Q: The target is a phage protein from Chlamydiia: MENKFTWGDPVVIAKNAPLNFHPGEFASVCGFYKISSEEGAKEFQCKLGDWVYTVEFSDRSDIQIAELYLEKYDAK

The starting nanobody, numbered sequentially along its chain, is: QVQLQESGGGLEQAGDSLRLSCAASGLIPNVLANGWFRQAPGKEREFVAYIKTSDGNTYYTNSVKGRFTISRDNAKNTVYLQMNSLKPEDTAVYYCARLAKIPGSPNGRGKFYWGQGTQVTVSS

A model of the two together, with the target as the first chain:
Amino acid sequence: MENKFTWGDPVVIAKNAPLNFHPGEFASVCGFYKISSEEGAKEFQCKLGDWVYTVEFSDRSDIQIAELYLEKYDAK
Amino acid sequence: QVQLQESGGGLEQAGDSLRLSCAASGLIPNVLANGWFRQAPGKEREFVAYIKTSDGNTYYTNSVKGRFTISRDNAKNTVYLQMNSLKPEDTAVYYCARLAKIPGSPNGRGKFYWGQGTQVTVSS
Repeated sequence: MENKFTWGDPVVIAKNAPLNFHPGEFASVCGFYKISSEEGAKEFQCKLGDWVYTVEFSDRSDIQIAELYLEKYDAK
Repeated sequence: QVQLQESGGGLEQAGDSLRLSCAASGLIPNVLANGWFRQAPGKEREFVAYIKTSDGNTYYTNSVKGRFTISRDNAKNTVYLQMNSLKPEDTAVYYCARLAKIPGSPNGRGKFYWGQGTQVTVSS
């Protein structure tokens, strides 16, 4: 499965994401990797082969988050 | 260590225009994106504008759409924020930022470089 986002993409955290993932906030993609272990899949509540992203927020903090909680930032 | 420096801030009247510039003190290789952020007194820093290097697409927070324009001059290694129709609520310290790939990173992780900020004050 191809990753939806890549380095530098602007994203917004989905409004249905858990509060600790900063739902609704703007972030920038600064890393990504494909889940390759059962432990990783469990940690991010996703499946083997799914994508996890490192995203950085305006306050310079970052999190790792599964692709299903990321939405493309609307350019218009 | 490479530093970003904003310039062009100042005191303006509502309705005026102002252009901010962001220059780097040295080469930052593999720039992925450039952005402008702002922090008003007593508030958290917020996103204002963003431009991707790969396709030149621009993105804005809703309160500045149609008024602010981000642009990049590659020859001068400089990023601009053109601010038109200024409002008192635009008063803030404005920071530029650049996202660049960290050389040699196993997963190609990016790093933001941040400027030191420039004050923009808009009186009514």

A: All structures and binding effects described here are computed predictions, not measurements.

Q: In the binder's CDR3, K101 rests against the target's W7. What does K101R do?

A: It is predicted to be tolerated, with no real gain or loss. Arginine still lies against W7, so one long, positive side chain seems to serve as well as the other. Binder Y59 loses contact with target A75. The parent sequence stays.

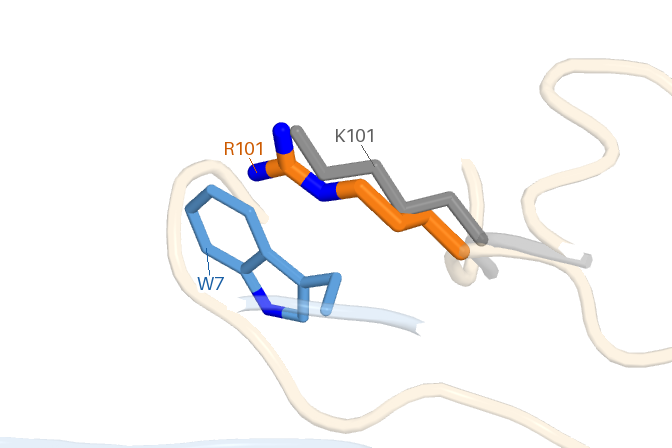
K101R beside target W7, with the old side chain gray, the new one orange and target residues blue. Dashes in these pictures mark polar contacts in a single prediction; the text follows the consensus of the predictions, so the two can differ.

Q: What about L32I + Y50L? L32 in CDR1 touches target W7. Y50 in CDR2 contacts target G8, P10, F26 and S28, hydrogen-bonding to S28 and the G8 backbone.

A: The pair is predicted to impair binding severely and is dropped. No reliable bound arrangement emerges. Leucine lacks tyrosine's ring and hydroxyl, a plausible cause, but this candidate cannot separate the two changes.

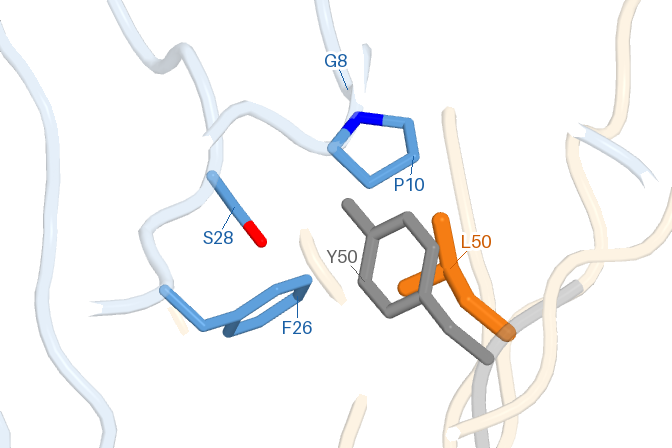
Y50L with target G8, P10, F26 and S28.

Q: R109 in CDR3 forms a salt bridge with target D62. How does R109M fare?

A: This change is predicted to improve binding and enters the parent sequence. Methionine gives up the salt bridge and settles against target C30, G31 and T54. Binder F112 also reaches C30, and binder W114 hydrogen-bonds to target E56. A flexible, nonpolar side chain probably gains more by covering this uncharged patch than arginine did from its charge pair.

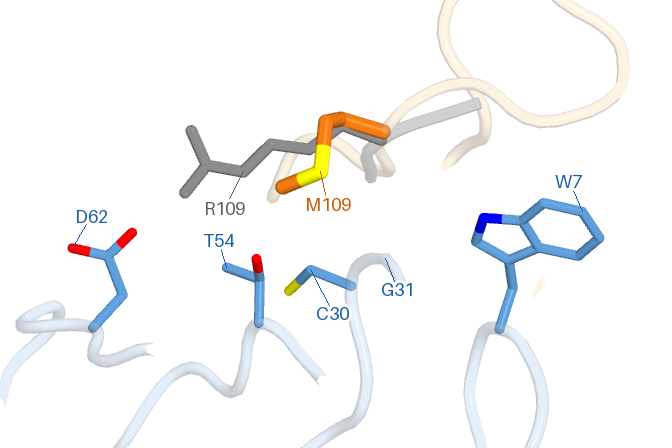
R109M with target W7, C30, G31, T54 and D62.

Q: Nearby, binder N107 only grazes target W7. What happens with N107L?

A: The prediction is that it impairs binding, so it is not kept. Leucine finds no lasting contact, and binder M109 loses its hold on target C30. The loop may be disturbed, though the contacts do not show how.

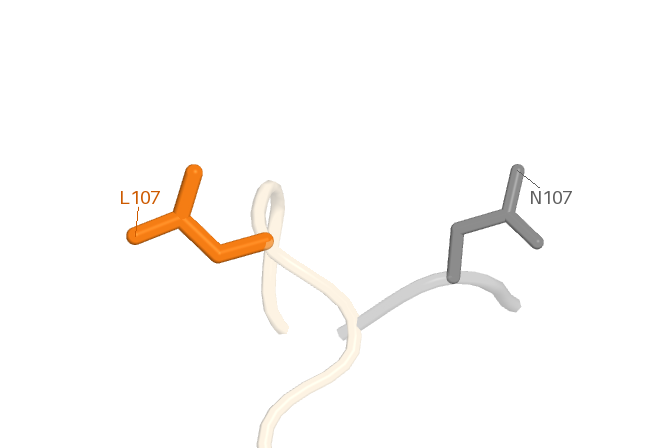
N107L, with the old binder overlaid on the new pose.

Q: Y59 in CDR2 lies against target P10, Y73 and A75. What is the effect of Y59R?

A: It is predicted to be highly damaging and is discarded. The model cannot place the binder with confidence. Those neighbors offer a largely nonpolar surface, which likely suits a broad aromatic ring better than a charged, flexible chain.

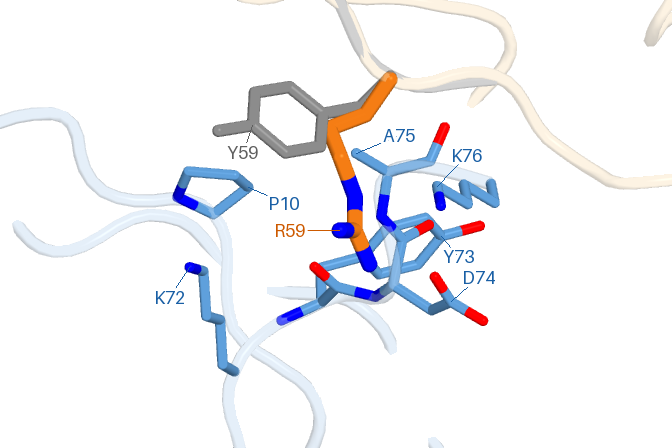
Y59R in an overlay with target P10 and K72 through K76.

Q: G110 in CDR3 makes a backbone-to-backbone hydrogen bond with target C30. How does G110I do?

A: Binding is predicted to be greatly impaired, and the parent sequence stands. There is no dependable model of this complex. With the two backbones so close, a bulky, beta-branched side chain probably has no room.

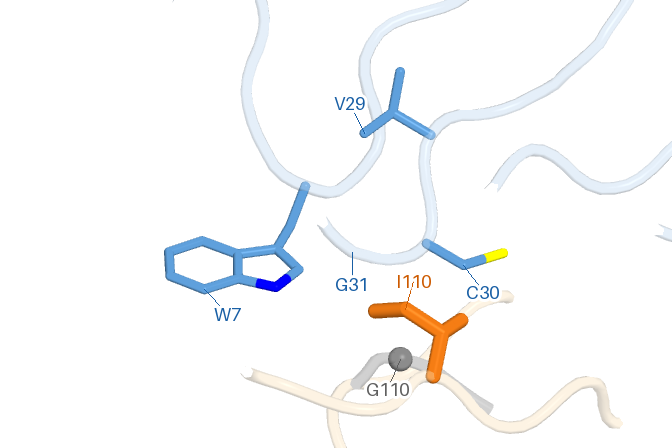
G110I in an overlay with target W7, V29, C30 and G31.

Q: And G108R + G110A? The backbone of binder G108 hydrogen-bonds to target W7, and that of G110 to target C30.

A: Together they are predicted to be advantageous, and both join the parent sequence. A110 keeps the backbone bond and adds packing on C30, suggesting that a methyl group fits. R108 trades the W7 bond for contact with C30 and salt bridges to target E56 and D62. Binder P106 and T58 gain backbone bonds to target F32 and K76, respectively, although binder K65 loses its bond to K76 and binder E44 nears the like-charged target D59. Neither change can be credited alone.

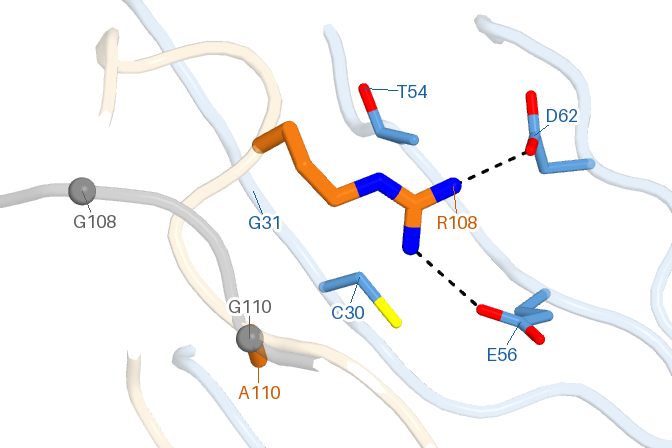
G108R + G110A in an overlay with target C30, G31, T54, E56 and D62.

Q: L99 in CDR3 sits against target G8. What comes of L99I?

A: It is predicted to be tolerated but brings no advantage, so leucine stays. Isoleucine only brushes target G8 and S28, while binder K65 regains its bond to target K76 and binder F112 touches target C30. Similar size and hydrophobicity may be enough here.

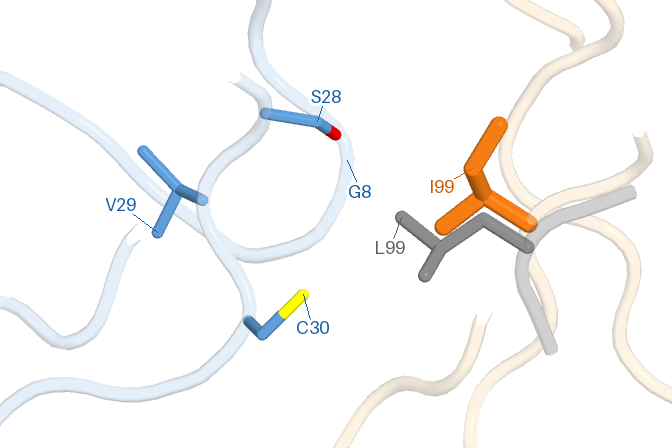
L99I with target G8, S28, V29 and C30.

Q: Binder R108 now touches target C30 and pairs with E56 and D62. What does R108N do?

A: Predicted binding is essentially unchanged, and arginine is retained. Asparagine lies against target W7 and hydrogen-bonds to it through the backbone, while binder M109 covers target C30, G31 and T54. The salt bridges therefore look dispensable, perhaps because the loop has another comparable way to sit.

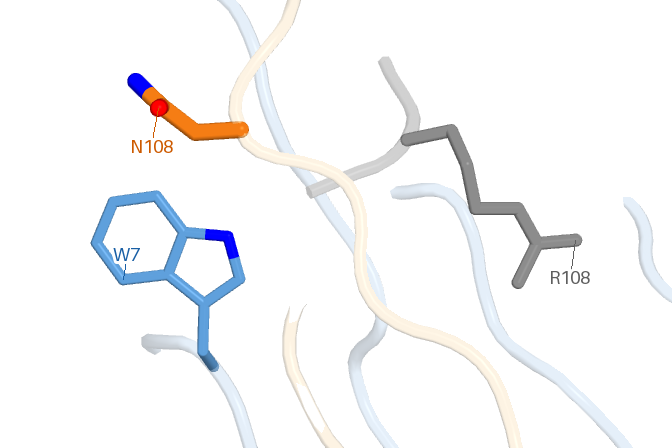
R108N in an overlay with target W7.

Q: K52 in CDR2 forms a salt bridge with target D9 and touches P10. How about K52N?

A: The change is predicted to be damaging and is left out. Asparagine scarcely reaches target G8 and D9. Being shorter and neutral, it presumably cannot replace either lysine's charge pairing or its packing on the proline.

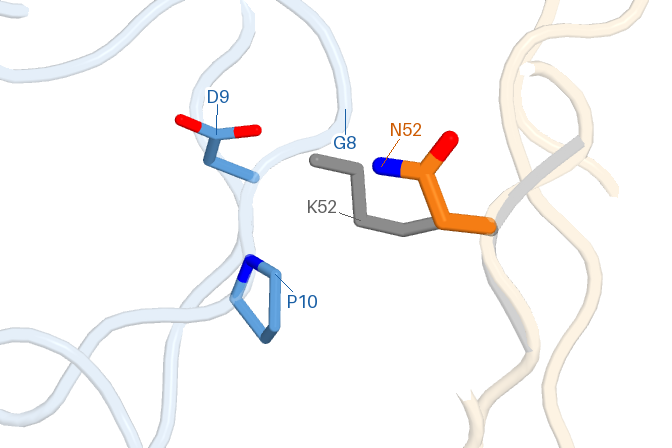
K52N with target G8, D9 and P10.

Q: Binder Y50 rests on target G8, P10 and F26, with hydrogen bonds to S28 and the G8 backbone. What follows from Y50W?

A: A severe impairment of binding is predicted, so tyrosine remains. No convincing docked structure results. Tryptophan is aromatic too, but it is larger and has no hydroxyl, which suggests that the site needs a particular shape and hydrogen-bonding geometry.

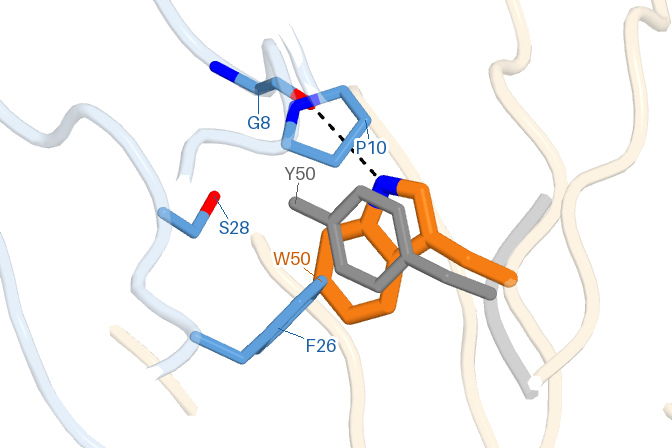
Y50W with target G8, P10, F26 and S28.

Q: What about Y59L + N107V? Binder Y59 currently contacts target P10, Y73, D74 and A75. Binder N107 touches target Y33, and its backbone bonds to target T54.

A: This candidate is predicted to impair binding and is set aside. V107 preserves the asparagine's contacts, but L59 reaches only P10 and Y73. Binder T58 and Y60 also lose their backbone bonds to target K76 and Y73. The smaller residue at 59 is the likelier cause, though the changes are not tested separately.

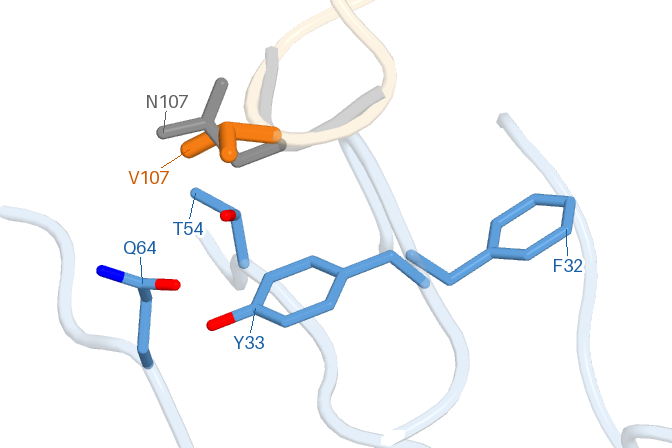
N107V with target F32, Y33, T54 and Q64.

Q: How does Y50K fare, replacing the binder tyrosine that contacts target G8, P10, F26 and S28?

A: It is predicted to be very damaging and is not adopted. The binder shifts position. K50 touches G8, bonds to the backbone of target W7 and forms a salt bridge with target D9, while binder K52 loses its own bridge to D9. The new charge pair thus appears only to replace an existing one, at the cost of tyrosine's contacts with P10, F26 and S28.

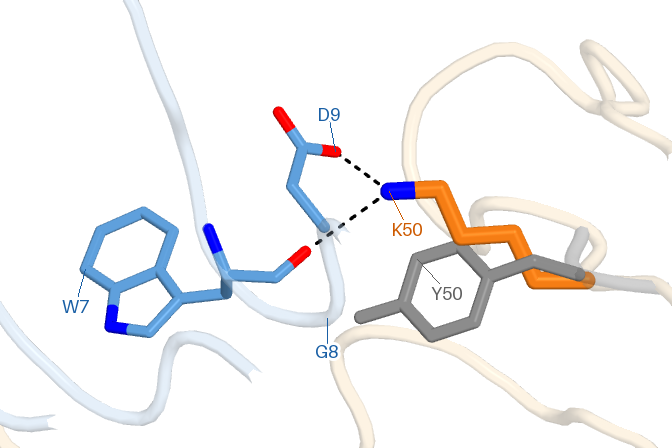
Y50K in an overlay with target W7, G8 and D9.

Q: What does L99T do to the binder leucine that meets target G8?

A: Predicted binding is impaired, and the parent sequence is unchanged. Threonine makes only faint contact with target G8 and S28, and binder T58 loses its backbone bond to target K76. Isoleucine's contact is just as faint yet tolerated, so threonine's smaller size or polarity may be what matters.

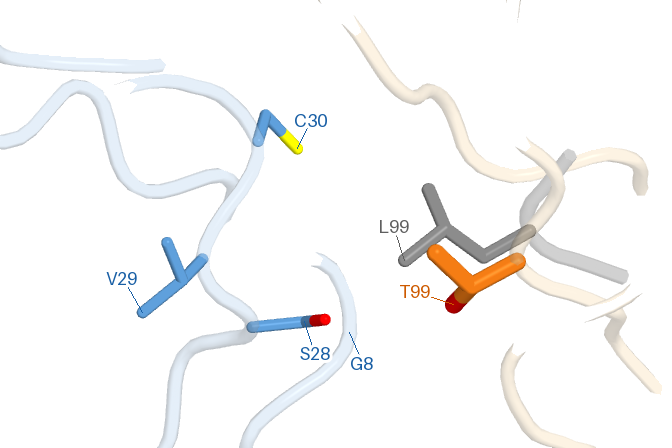
L99T with target G8, S28, V29 and C30.

Q: Binder K101 still lies against target W7. What is the outcome of K101F?

A: It is predicted to be advantageous and is carried into the parent sequence. Phenylalanine packs on the same tryptophan, and an aromatic ring probably matches that indole better than lysine or arginine does. The surrounding loop adjusts: binder R108 gains a backbone bond to W7, while binder P106 and N107 release target F32, Y33 and T54.

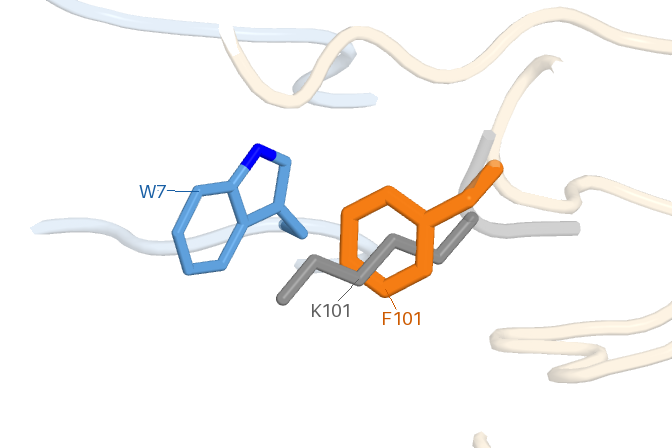
K101F beside target W7.

Q: And Y50T? The binder's tyrosine now packs on target P10, F26 and S28 and bonds to S28 and the G8 backbone.

A: The change is predicted to impair binding heavily and is rejected. The binder has no well-defined position on the target. Threonine offers a hydroxyl, but probably on too short a side chain to reach the same partners, and it has no ring to fill the space.

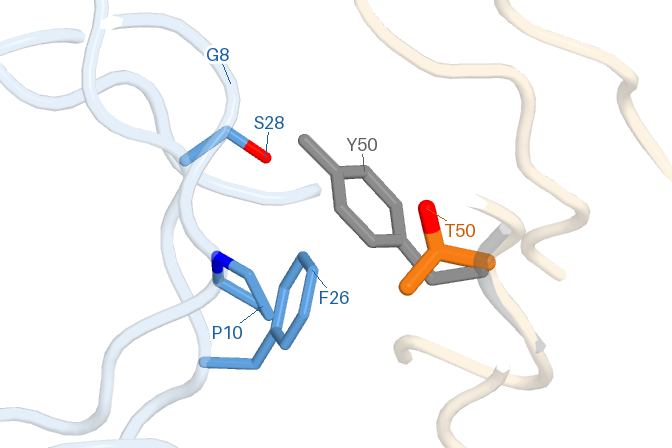
Y50T in an overlay with target G8, P10, F26 and S28.

Q: Which sequence comes out best overall?

A: The one carrying K101F + G108R + R109M + G110A, all in CDR3. It is predicted to improve binding greatly over the start, with a confidently modelled interface: QVQLQESGGGLEQAGDSLRLSCAASGLIPNVLANGWFRQAPGKEREFVAYIKTSDGNTYYTNSVKGRFTISRDNAKNTVYLQMNSLKPEDTAVYYCARLAFIPGSPNRMAKFYWGQGTQVTVSS

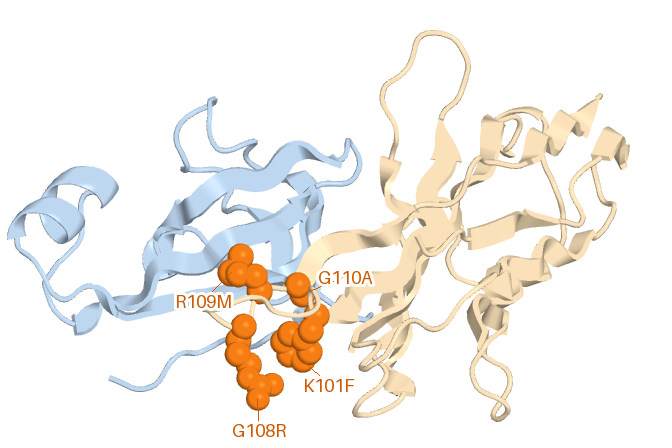
The final complex, with the target pale blue, the binder pale orange and side chains that differ from the start as orange spheres.

Q: What does this target want from a binder?

A: In CDR2, the predictions favor tyrosine at 50, for its ring and its hydrogen bonds to target G8 and S28. They also favor a long, positive residue at 52 facing target D9, and an aromatic ring at 59 over target P10, Y73 and A75. Binder framework residues F37, F47 and W114 add packing around target F26, Y73, S58 and R60, though they are never varied.

In CDR3, the predictions favor nonpolar contact: leucine or isoleucine at 99, phenylalanine at 101 against target W7, and methionine at 109 over target C30, G31 and T54. Position 110 appears to need a small residue that preserves the backbone bond to C30. Position 108 accepts arginine or asparagine, and the best design lacks its salt bridges.

The predictions argue against replacing the binder's Y50, and against asparagine at 52, arginine at 59, threonine at 99, leucine at 107 and bulk at 110.